# Nanobody mutations against a PadR family transcriptional regulator

The target was a PadR family transcriptional regulator from a Candidatus Woesearchaeota archaeon.

Target sequence: MNPVFDYINKMREDCNMKGFLEFQVLSMIGKRDMCGSEIRVEIGKRKGCIPSPGTVYPVLKDLNEKGLIKETKTSGKEKKYSITQKGRKELLRNKRIFLTMFKEIVS

Starting nanobody, numbered sequentially along the chain: QVQLVESGGGLVQPRGSLRLSCAASGFTDDILFMSWYRQAPGKEREMVSTILIDIDIPNYSDSVKGRFTISRDNAKNTVYLHMNSLKPEDTAVYYCNALSPSGFPWGQGTQVTVSS

Modelled complex:
Amino acid sequence: MNPVFDYINKMREDCNMKGFLEFQVLSMIGKRDMCGSEIRVEIGKRKGCIPSPGTVYPVLKDLNEKGLIKETKTSGKEKKYSITQKGRKELLRNKRIFLTMFKEIVS
Amino acid sequence: QVQLVESGGGLVQPRGSLRLSCAASGFTDDILFMSWYRQAPGKEREMVSTILIDIDIPNYSDSVKGRFTISRDNAKNTVYLHMNSLKPEDTAVYYCNALSPSGFPWGQGTQVTVSS
């Protein structure tokens, strides 16, 4: 049994890890402008889950209030979001925090 | 928006060596791990090796430990799998995978065939 492989497999399969959902959402918006329904579809490509609107929209509200994302325009019924410069810095900080946390698992 | 392209597969004799490459392009800023998987005919795809991006710590399955080495170049956009002491059991399509919070892109795969 390889604990690193097990952890990676869990990351691939878990669609609703509380500590990582903001990181996931910010990462997705960093790749391209997205709305909440597009984010739910992308997360749902993981085996076994599509997160509910009640899971994703509070994260979007929180990221917006923190200035990490901003509304660009409304397409149809949904707001689209873009990452801000502050958001890009926070994305890199989240990556470093995750990797620092992970060091103990791999050592 | 991440593309992974594998290369370096081929036909090789037992006890031979190959080096596989996986080049990543596009938005790579959020990649946490890059991994090699393989899938032999009639078998499930299995992880062979992984490397934590930026800290460059490798990990291996028991079946390849001591024979395969995963590494990354200085540019951090290409990952290699150095395969030594190859056996017929290593015959498979080898796939590169990136794991990030935003997605799990796969390469198209490269065939490695070790003659029996």
């Amino acid at each position: 049994m390889n604990p690193v492989f097990d952890y990676i497999n869990k990351m691939r399969e878990d669609c609703n890890m509380k500590g990582f959902l903001e990181f996931q959402v910010l990462s997705m918006i960093g790749k391209r402008d997205m709305c909440g329904s597009e984010i739910r579809v992308e997360i749902g490509k993981r085996k076994g889950c599509i997160p509910s609107p009640g899971t994703v929209y509070p994260v979007l509200k929180d990221l917006n209030e923190k200035g990490l994302i901003k509304e660009t325009k409304t397409s149809g019924k949904e707001k689209k979001y873009s990452i801000t410069q502050k958001g890009r810095k926070e994305l890199l900080r989240n990556k470093r925090i995750f990797l620092t946390m992970f060091k103990e698992i791999v050592s | 928006q991440v593309q992974l392209v594998e290369s370096g597969g081929g036909l090789v004799q037992p006890r031979g060596s190959l080096r596989l490459s996986c080049a990543a392009s596009g938005f790579t800023d959020d990649i946490l791990f890059m991994s090699w998987y393989r899938q032999a005919p009639g078998k499930e795809r299995e992880m062979v090796s992984t490397i934590l991006i930026d800290i460059d710590i490798p990990n291996y399955s028991d079946s390849v430990k001591g024979r395969f080495t995963i590494s990354r170049d200085n540019a951090k956009n290409t990952v290699y799998l150095h395969m030594n002491s190859l056996k017929p059991e290593d015959t498979a399509v080898y796939y590169c995978n990136a794991l990030s919070p935003s997605g799990f892109p796969w390469g198209q795969g490269t065939q490695v065939t070790v003659s029996s």

Every structure and outcome here reflects a computed view of the interface, and none was measured in a lab.

## 1. D54E and S102L

The D54E/S102L mutant was predicted to bind about as strongly as the starting design, which remained the running best. In CDR2, E54 gave up the aspartate's salt bridge to target K95 and rested against target L99. In CDR3, L102 kept the serine's contacts with target S27, M28 and K31 and added a backbone hydrogen bond to R46. Gains and losses may have cancelled.

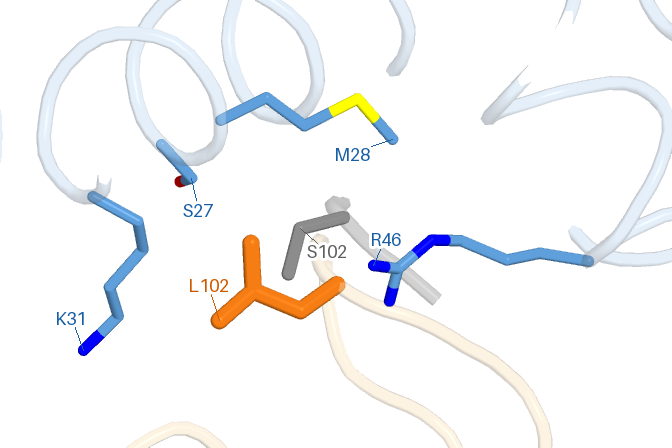
S102L beside target S27, M28, K31 and R46, with the old side chain gray, the new one orange and target residues blue. Each close-up shows one of several predicted models, with close polar atoms joined by dashes; the text counts only contacts that most of the models share.

## 2. L52F and I55V

What L52F and I55V produced in CDR2 was weaker predicted binding, and neither was kept. F52 reached target L99 as well as F102, but the shorter V55 almost lost touch with target K103. Binder P101 also lost its backbone hydrogen bond to target Q24. Either crowding at 52 or reduced reach at 55 could have been responsible.

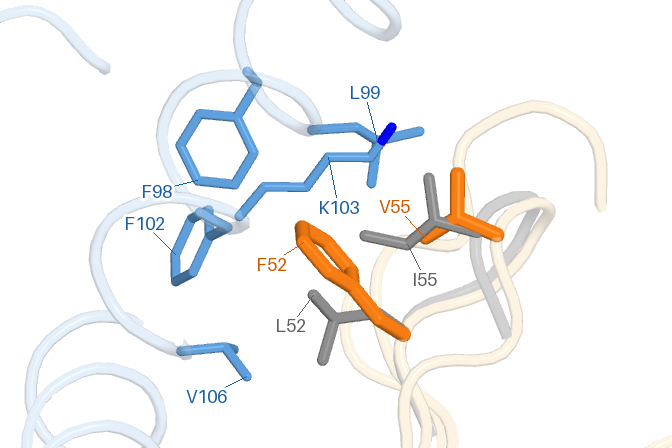
L52F and I55V with target F98, L99, F102, K103 and V106.

## 3. D29L and I55L

For D29L with I55L, the prediction was improved binding, and this mutant became the running best. In CDR1, L29 kept the backbone hydrogen bond to target K95 and added contacts with L91 and L92, a greasy patch better suited to leucine than to a carboxylate. L55 reached target L99 while still touching K103. Both added nonpolar contact, so the credit could not be divided.

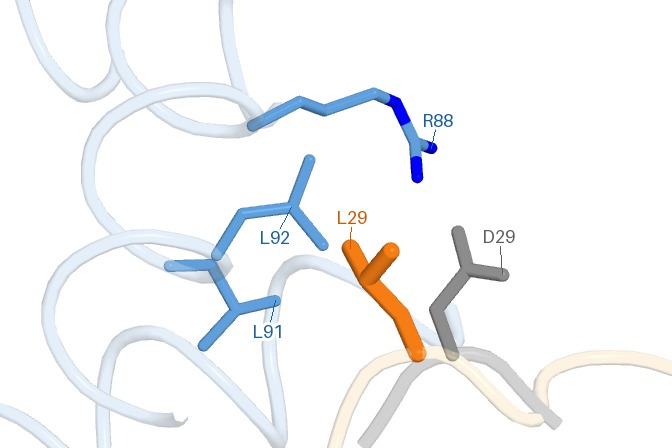
D29L with target R88, L91 and L92.

## 4. L29S and L55E

When L29S and L55E went into the binder, predicted affinity fell sharply, and the pair was dropped. No reliable pose emerged, so only the old contacts offered clues. Serine was probably too small and polar to cover target L91 and L92, while glutamate would have brought a charge next to target L99.

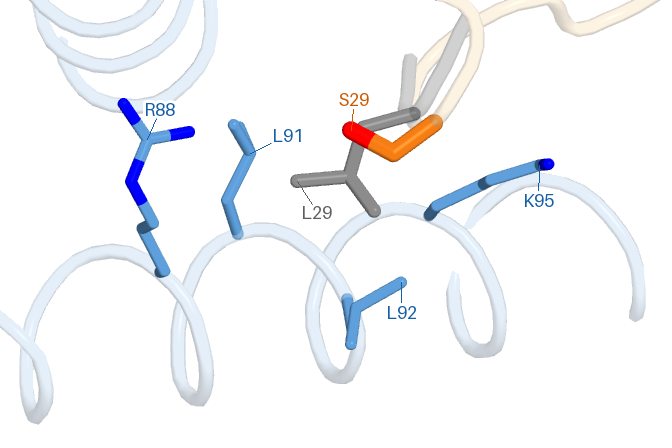
L29S, laid onto the earlier design's pose, with target R88, L91, L92 and K95.

## 5. F27L and L29F

The F27L/L29F mutant was predicted to bind less strongly than the running best and was set aside. In CDR1, F27 had covered target G30, K31 and L91, whereas L27 touched only K31. F29 took over the ring's former partners but let go of target L92. Swapping the two side chains apparently covered this surface less well, despite new polar contacts elsewhere.

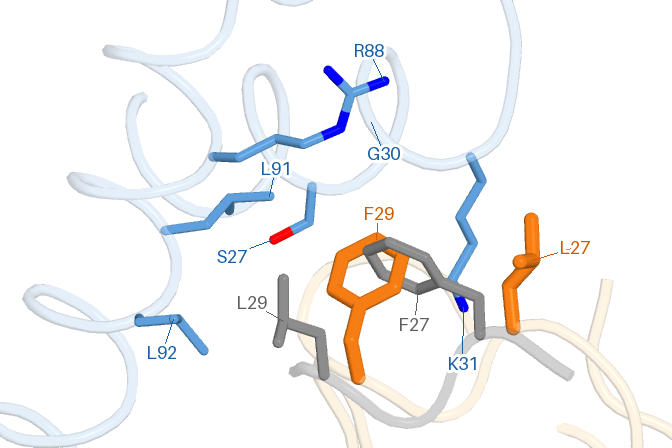
L29F and F27L with target S27, G30, K31, R88, L91 and L92.

## 6. L29S and D54E

L29S with D54E produced much weaker predicted binding, leaving the running best in place. The complex could not be modelled with confidence. The mutations removed the leucine that lay on target L91 and L92 and lengthened the acid that paired with target K95. Since D54E had been tolerated in mutant 1, L29S was the likelier cause.

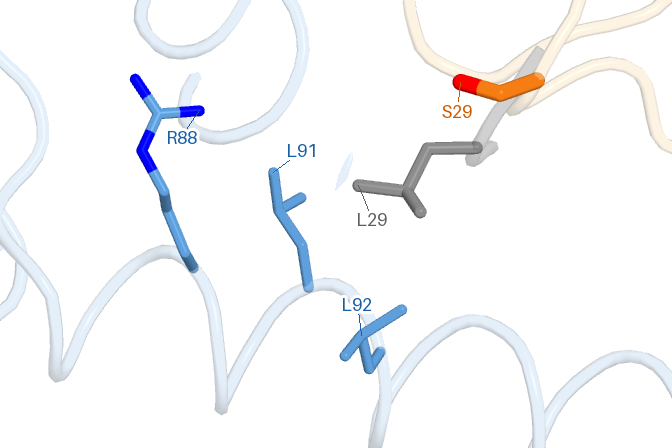
L29S with target R88, L91 and L92.

## 7. I31E and L55E

The call on I31E with L55E was greatly weakened predicted binding, and both were discarded. There was no dependable pose to inspect. In CDR1, I31 had only grazed target K95, while L55 had lain against target L99 and K103. Two nearby lysines might have seemed good partners for glutamates, but any attraction apparently failed to make up for the lost nonpolar side chains.

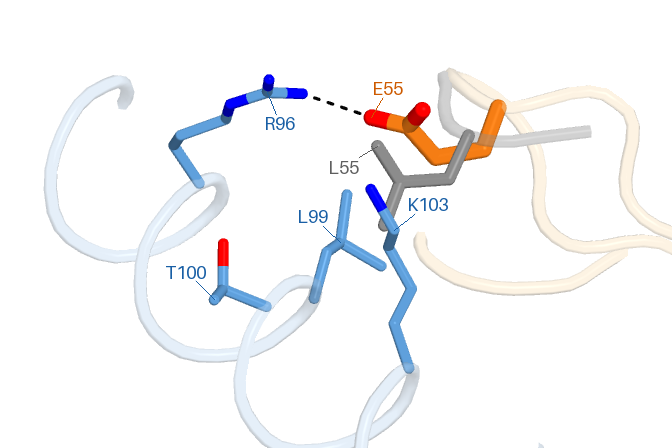
L55E with target R96, L99, T100 and K103.

## 8. D54E and L99F

With D54E and L99F in the binder, expected affinity dropped steeply, and the running best stood. E54 again lost the salt bridge to target K95. In CDR3, F99 touched target I8 and M11 just as leucine had, while framework M47 lost contact with I8. The ring may have been too bulky for this spot, though the modest contact changes did not explain so large a fall.

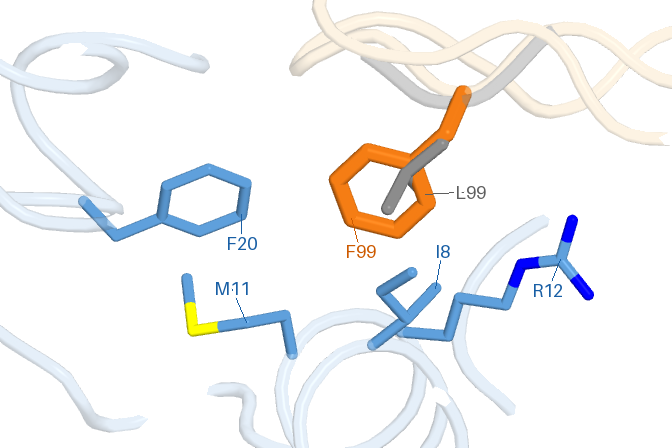
L99F with target I8, M11, R12 and F20.

## 9. D30G and G103Y

The D30G/G103Y mutant was expected to bind far less strongly and was not carried forward. Its placement on the target was uncertain. In CDR1, D30 had rested on target S27, and in CDR3, G103 had only brushed target R46. Adding a glycine to one loop and removing one from the other could have changed the shape of both.

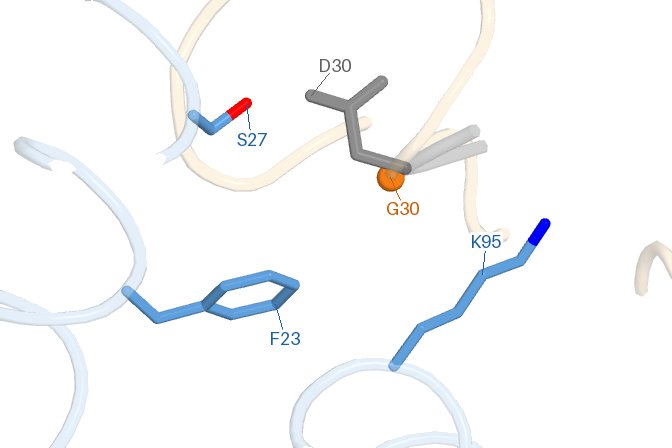
D30G with target F23, S27 and K95.

## 10. T50D and G103W

What T50D and G103W produced was a large loss of predicted binding, so neither was retained. No trustworthy pose was found. In CDR2, T50 had sat against target F5 and I8, where a carboxylate would probably be shielded from water without a charged partner. Tryptophan at binder position 103 may also have strained or crowded CDR3.

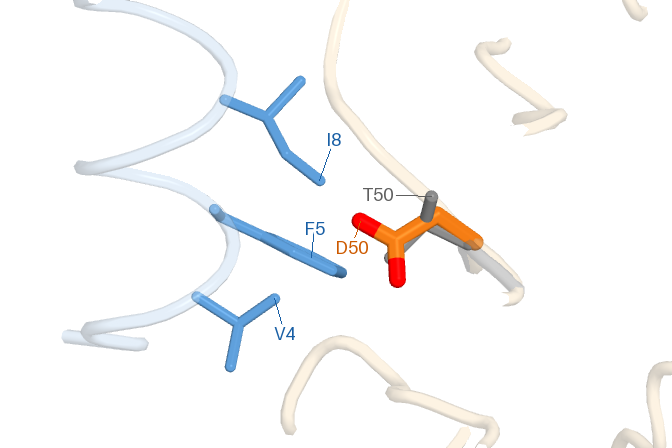
T50D, laid onto the earlier design's pose, with target V4, F5 and I8.

## 11. L55Y and P101D

For L55Y with P101D, predicted binding was far weaker than in the running best, which was kept. The mutant had no convincing pose. In CDR3, P101 had nestled against target F20, F23, Q24 and S27, with its backbone hydrogen-bonded to R46. Aspartate would have replaced a rigid, nonpolar ring with a charge beside two aromatics. Tyrosine may also have fitted poorly against target L99 and K103.

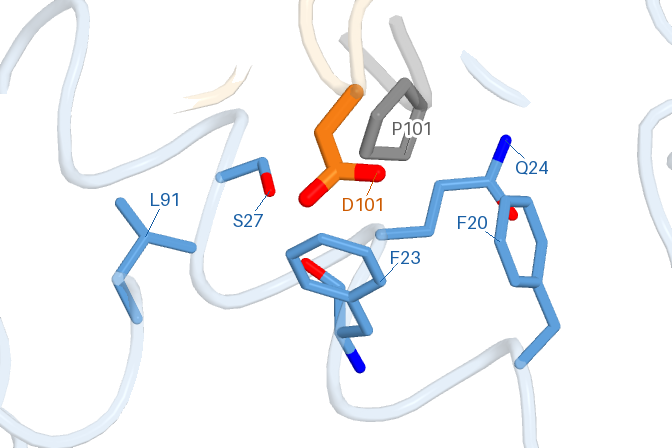
P101D, laid onto the earlier design's pose, with target F20, F23, Q24, S27 and L91.

## 12. L29S and L99V

When L29S and L99V were introduced, predicted affinity fell a long way, and the mutant was dropped. S29 lost target L91 and L92 and the backbone hydrogen bond to K95, while V99 scarcely reached target I8 and M11. Framework Y37 gained a hydrogen bond to target R12. Every mutant carrying L29S had now fared badly, suggesting that position 29 needed a hydrophobic side chain.

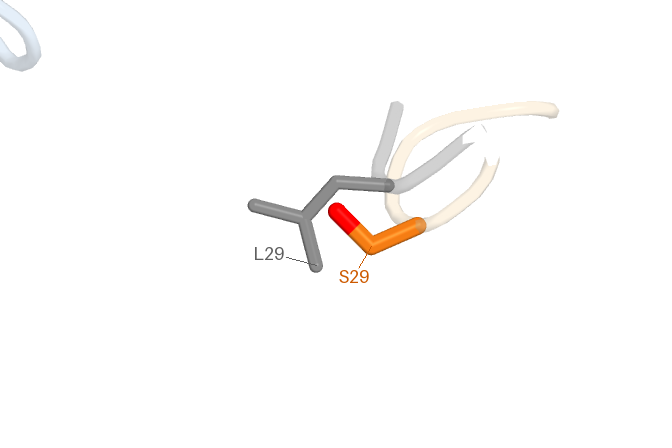
L29S, with the old binder laid onto the new pose and no target residue close enough to be drawn.

## 13. D30S and G103E

The D30S/G103E mutant was predicted to bind less strongly, so the running best was unchanged. S30 formed a hydrogen bond to target S27, where aspartate had simply made contact, and E103 formed a salt bridge to target K31. These favorable-looking contacts did not explain the result. Exposed polar pairs often contribute little, and losing the glycine may have cost CDR3 a preferred backbone shape.

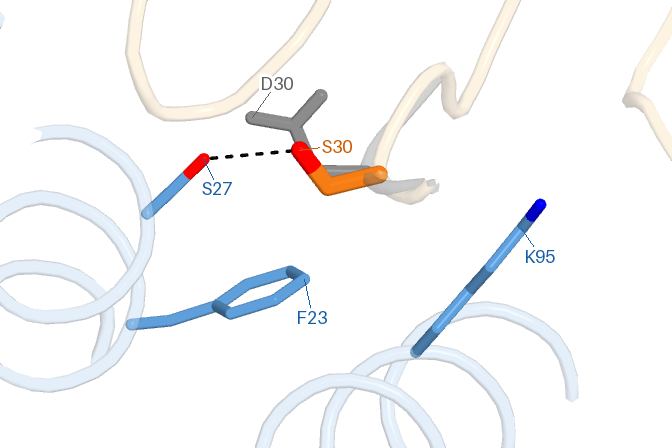
D30S with target F23, S27 and K95.

## 14. D30G and L52Y

D30G with L52Y produced much weaker computed binding, and neither mutation was kept. The pose was too uncertain to interpret. L52 had lain against target L99, F102 and K103, and tyrosine may have overfilled that space, as phenylalanine perhaps did in mutant 2. D30G, which removed the side chain touching target S27, had also appeared in mutant 9 and was equally suspect.

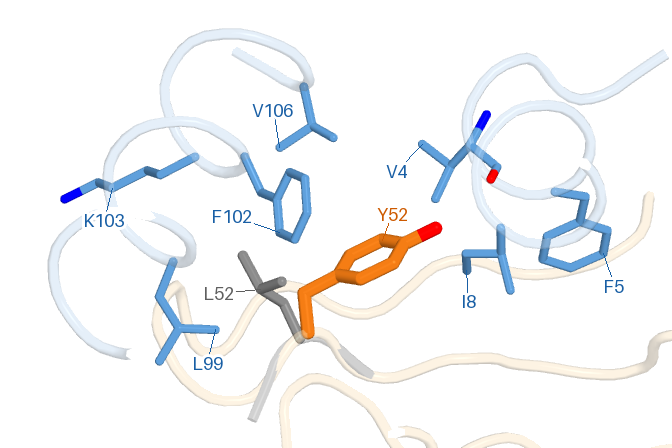
L52Y, laid onto the earlier design's pose, with target V4, F5, I8, L99, F102, K103 and V106.

## 15. L52A and L99V

The call on L52A with L99V was improved predicted binding, making this the new running best. Both side chains touched less: A52 kept only target F102, and V99 only target M11. However, binder L32 and F33 gained contact with target F98, and Y37 hydrogen-bonded to target R12. Removing bulk may have let these residues settle closer. The presence of L99V here also pointed to L29S as the main problem in mutant 12.

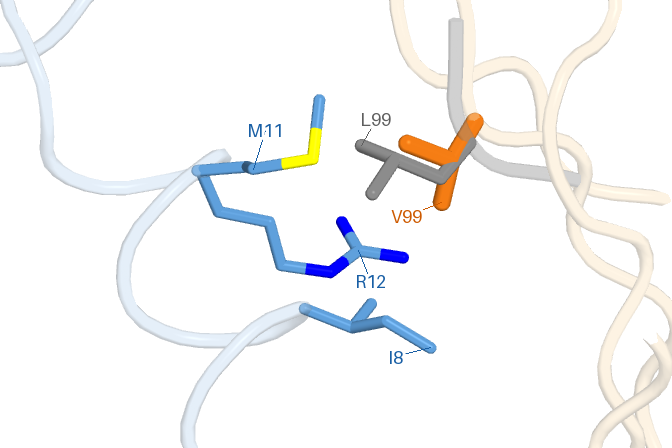
L99V with target I8, M11 and R12.

## 16. I53M and S102P

With I53M and S102P in the binder, predicted affinity fell heavily, and both were rejected. Position 53 in CDR2 made little contact with either side chain. S102 had touched target S27, M28 and K31 and made a backbone hydrogen bond to K31, but P102 kept only M28. Framework Y60 and S61 also lost target N2 and F5. A second proline after P101 may have distorted CDR3 and tilted the binder.

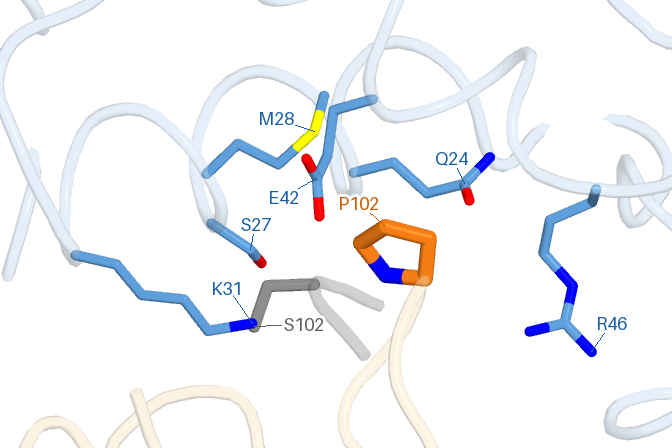
S102P with target Q24, S27, M28, K31, E42 and R46.

## 17. I31L and N59F

The I31L/N59F mutant was predicted to bind more strongly and became the running best. L31 preserved the backbone hydrogen bond to target K95, and neighboring binder L32 gained contact with that lysine. In CDR2, N59 had touched only target V4, whereas F59 also reached F102. An aromatic ring spanning these hydrophobic residues was a plausible source of the gain, although it was never tried alone.

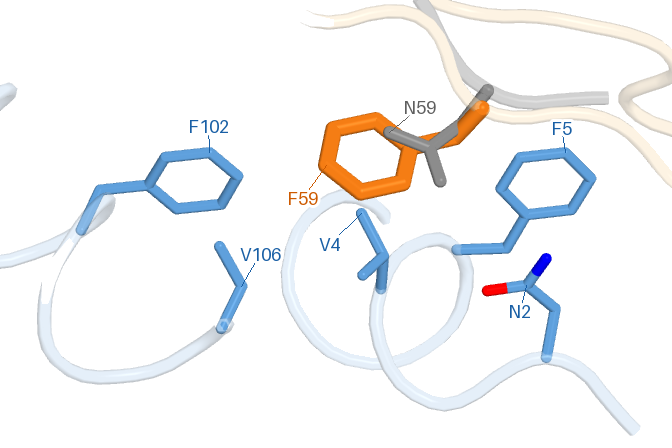
N59F with target N2, V4, F5, F102 and V106.

## The best design and what the target wants

Mutant 17 was the best design overall, carrying D29L, I31L, L52A, I55L, N59F and L99V. Its interface was modelled with confidence, and its predicted binding was far stronger than that of the starting design.

Final sequence: QVQLVESGGGLVQPRGSLRLSCAASGFTLDLLFMSWYRQAPGKEREMVSTIAIDLDIPFYSDSVKGRFTISRDNAKNTVYLHMNSLKPEDTAVYYCNAVSPSGFPWGQGTQVTVSS

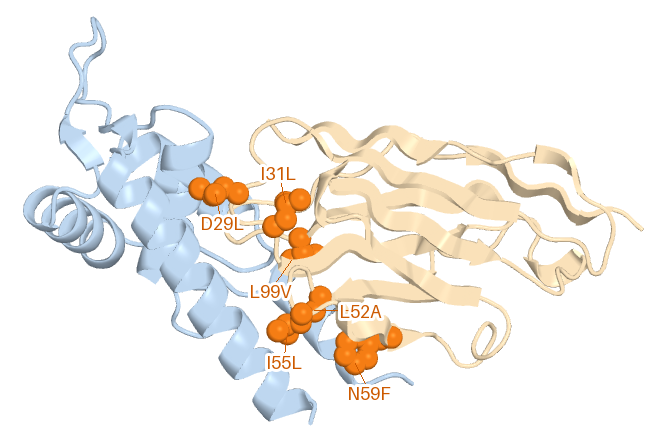
The whole final complex, with the target pale blue, the binder pale orange and side chains that differ from the start shown as orange spheres.

The predictions favored well-fitted nonpolar side chains on the target's helices. In CDR1, that meant F27 on target G30, K31 and L91, and L29 on target L91 and L92. Binder L32 and F33, which were never varied, covered target F23, F98, L99 and F102 between them. In CDR2, the favored set was T50 on target F5 and I8, L55 on target L99 and K103, and F59 on target V4 and F102. Small residues at binder positions 52 and 99 did well together.

The favored CDR3 kept P101 against target F23, Q24 and S27, followed by S102 and G103, although leucine at 102 appeared tolerable. Polar contacts complemented the packing, notably binder D54 with target K95 and binder Y37 with target N9 and R12.

The predictions argued against serine at binder position 29, glycine at 30, acids at 31, 50, 55 or 101, aromatics at 52 or 99, proline at 102, and replacing G103. Because all mutations came in pairs, these warnings remain inferences, with the one against L29S best supported. Extra contacts alone were a poor guide, and the predictions favored covering hydrophobic patches without crowding them.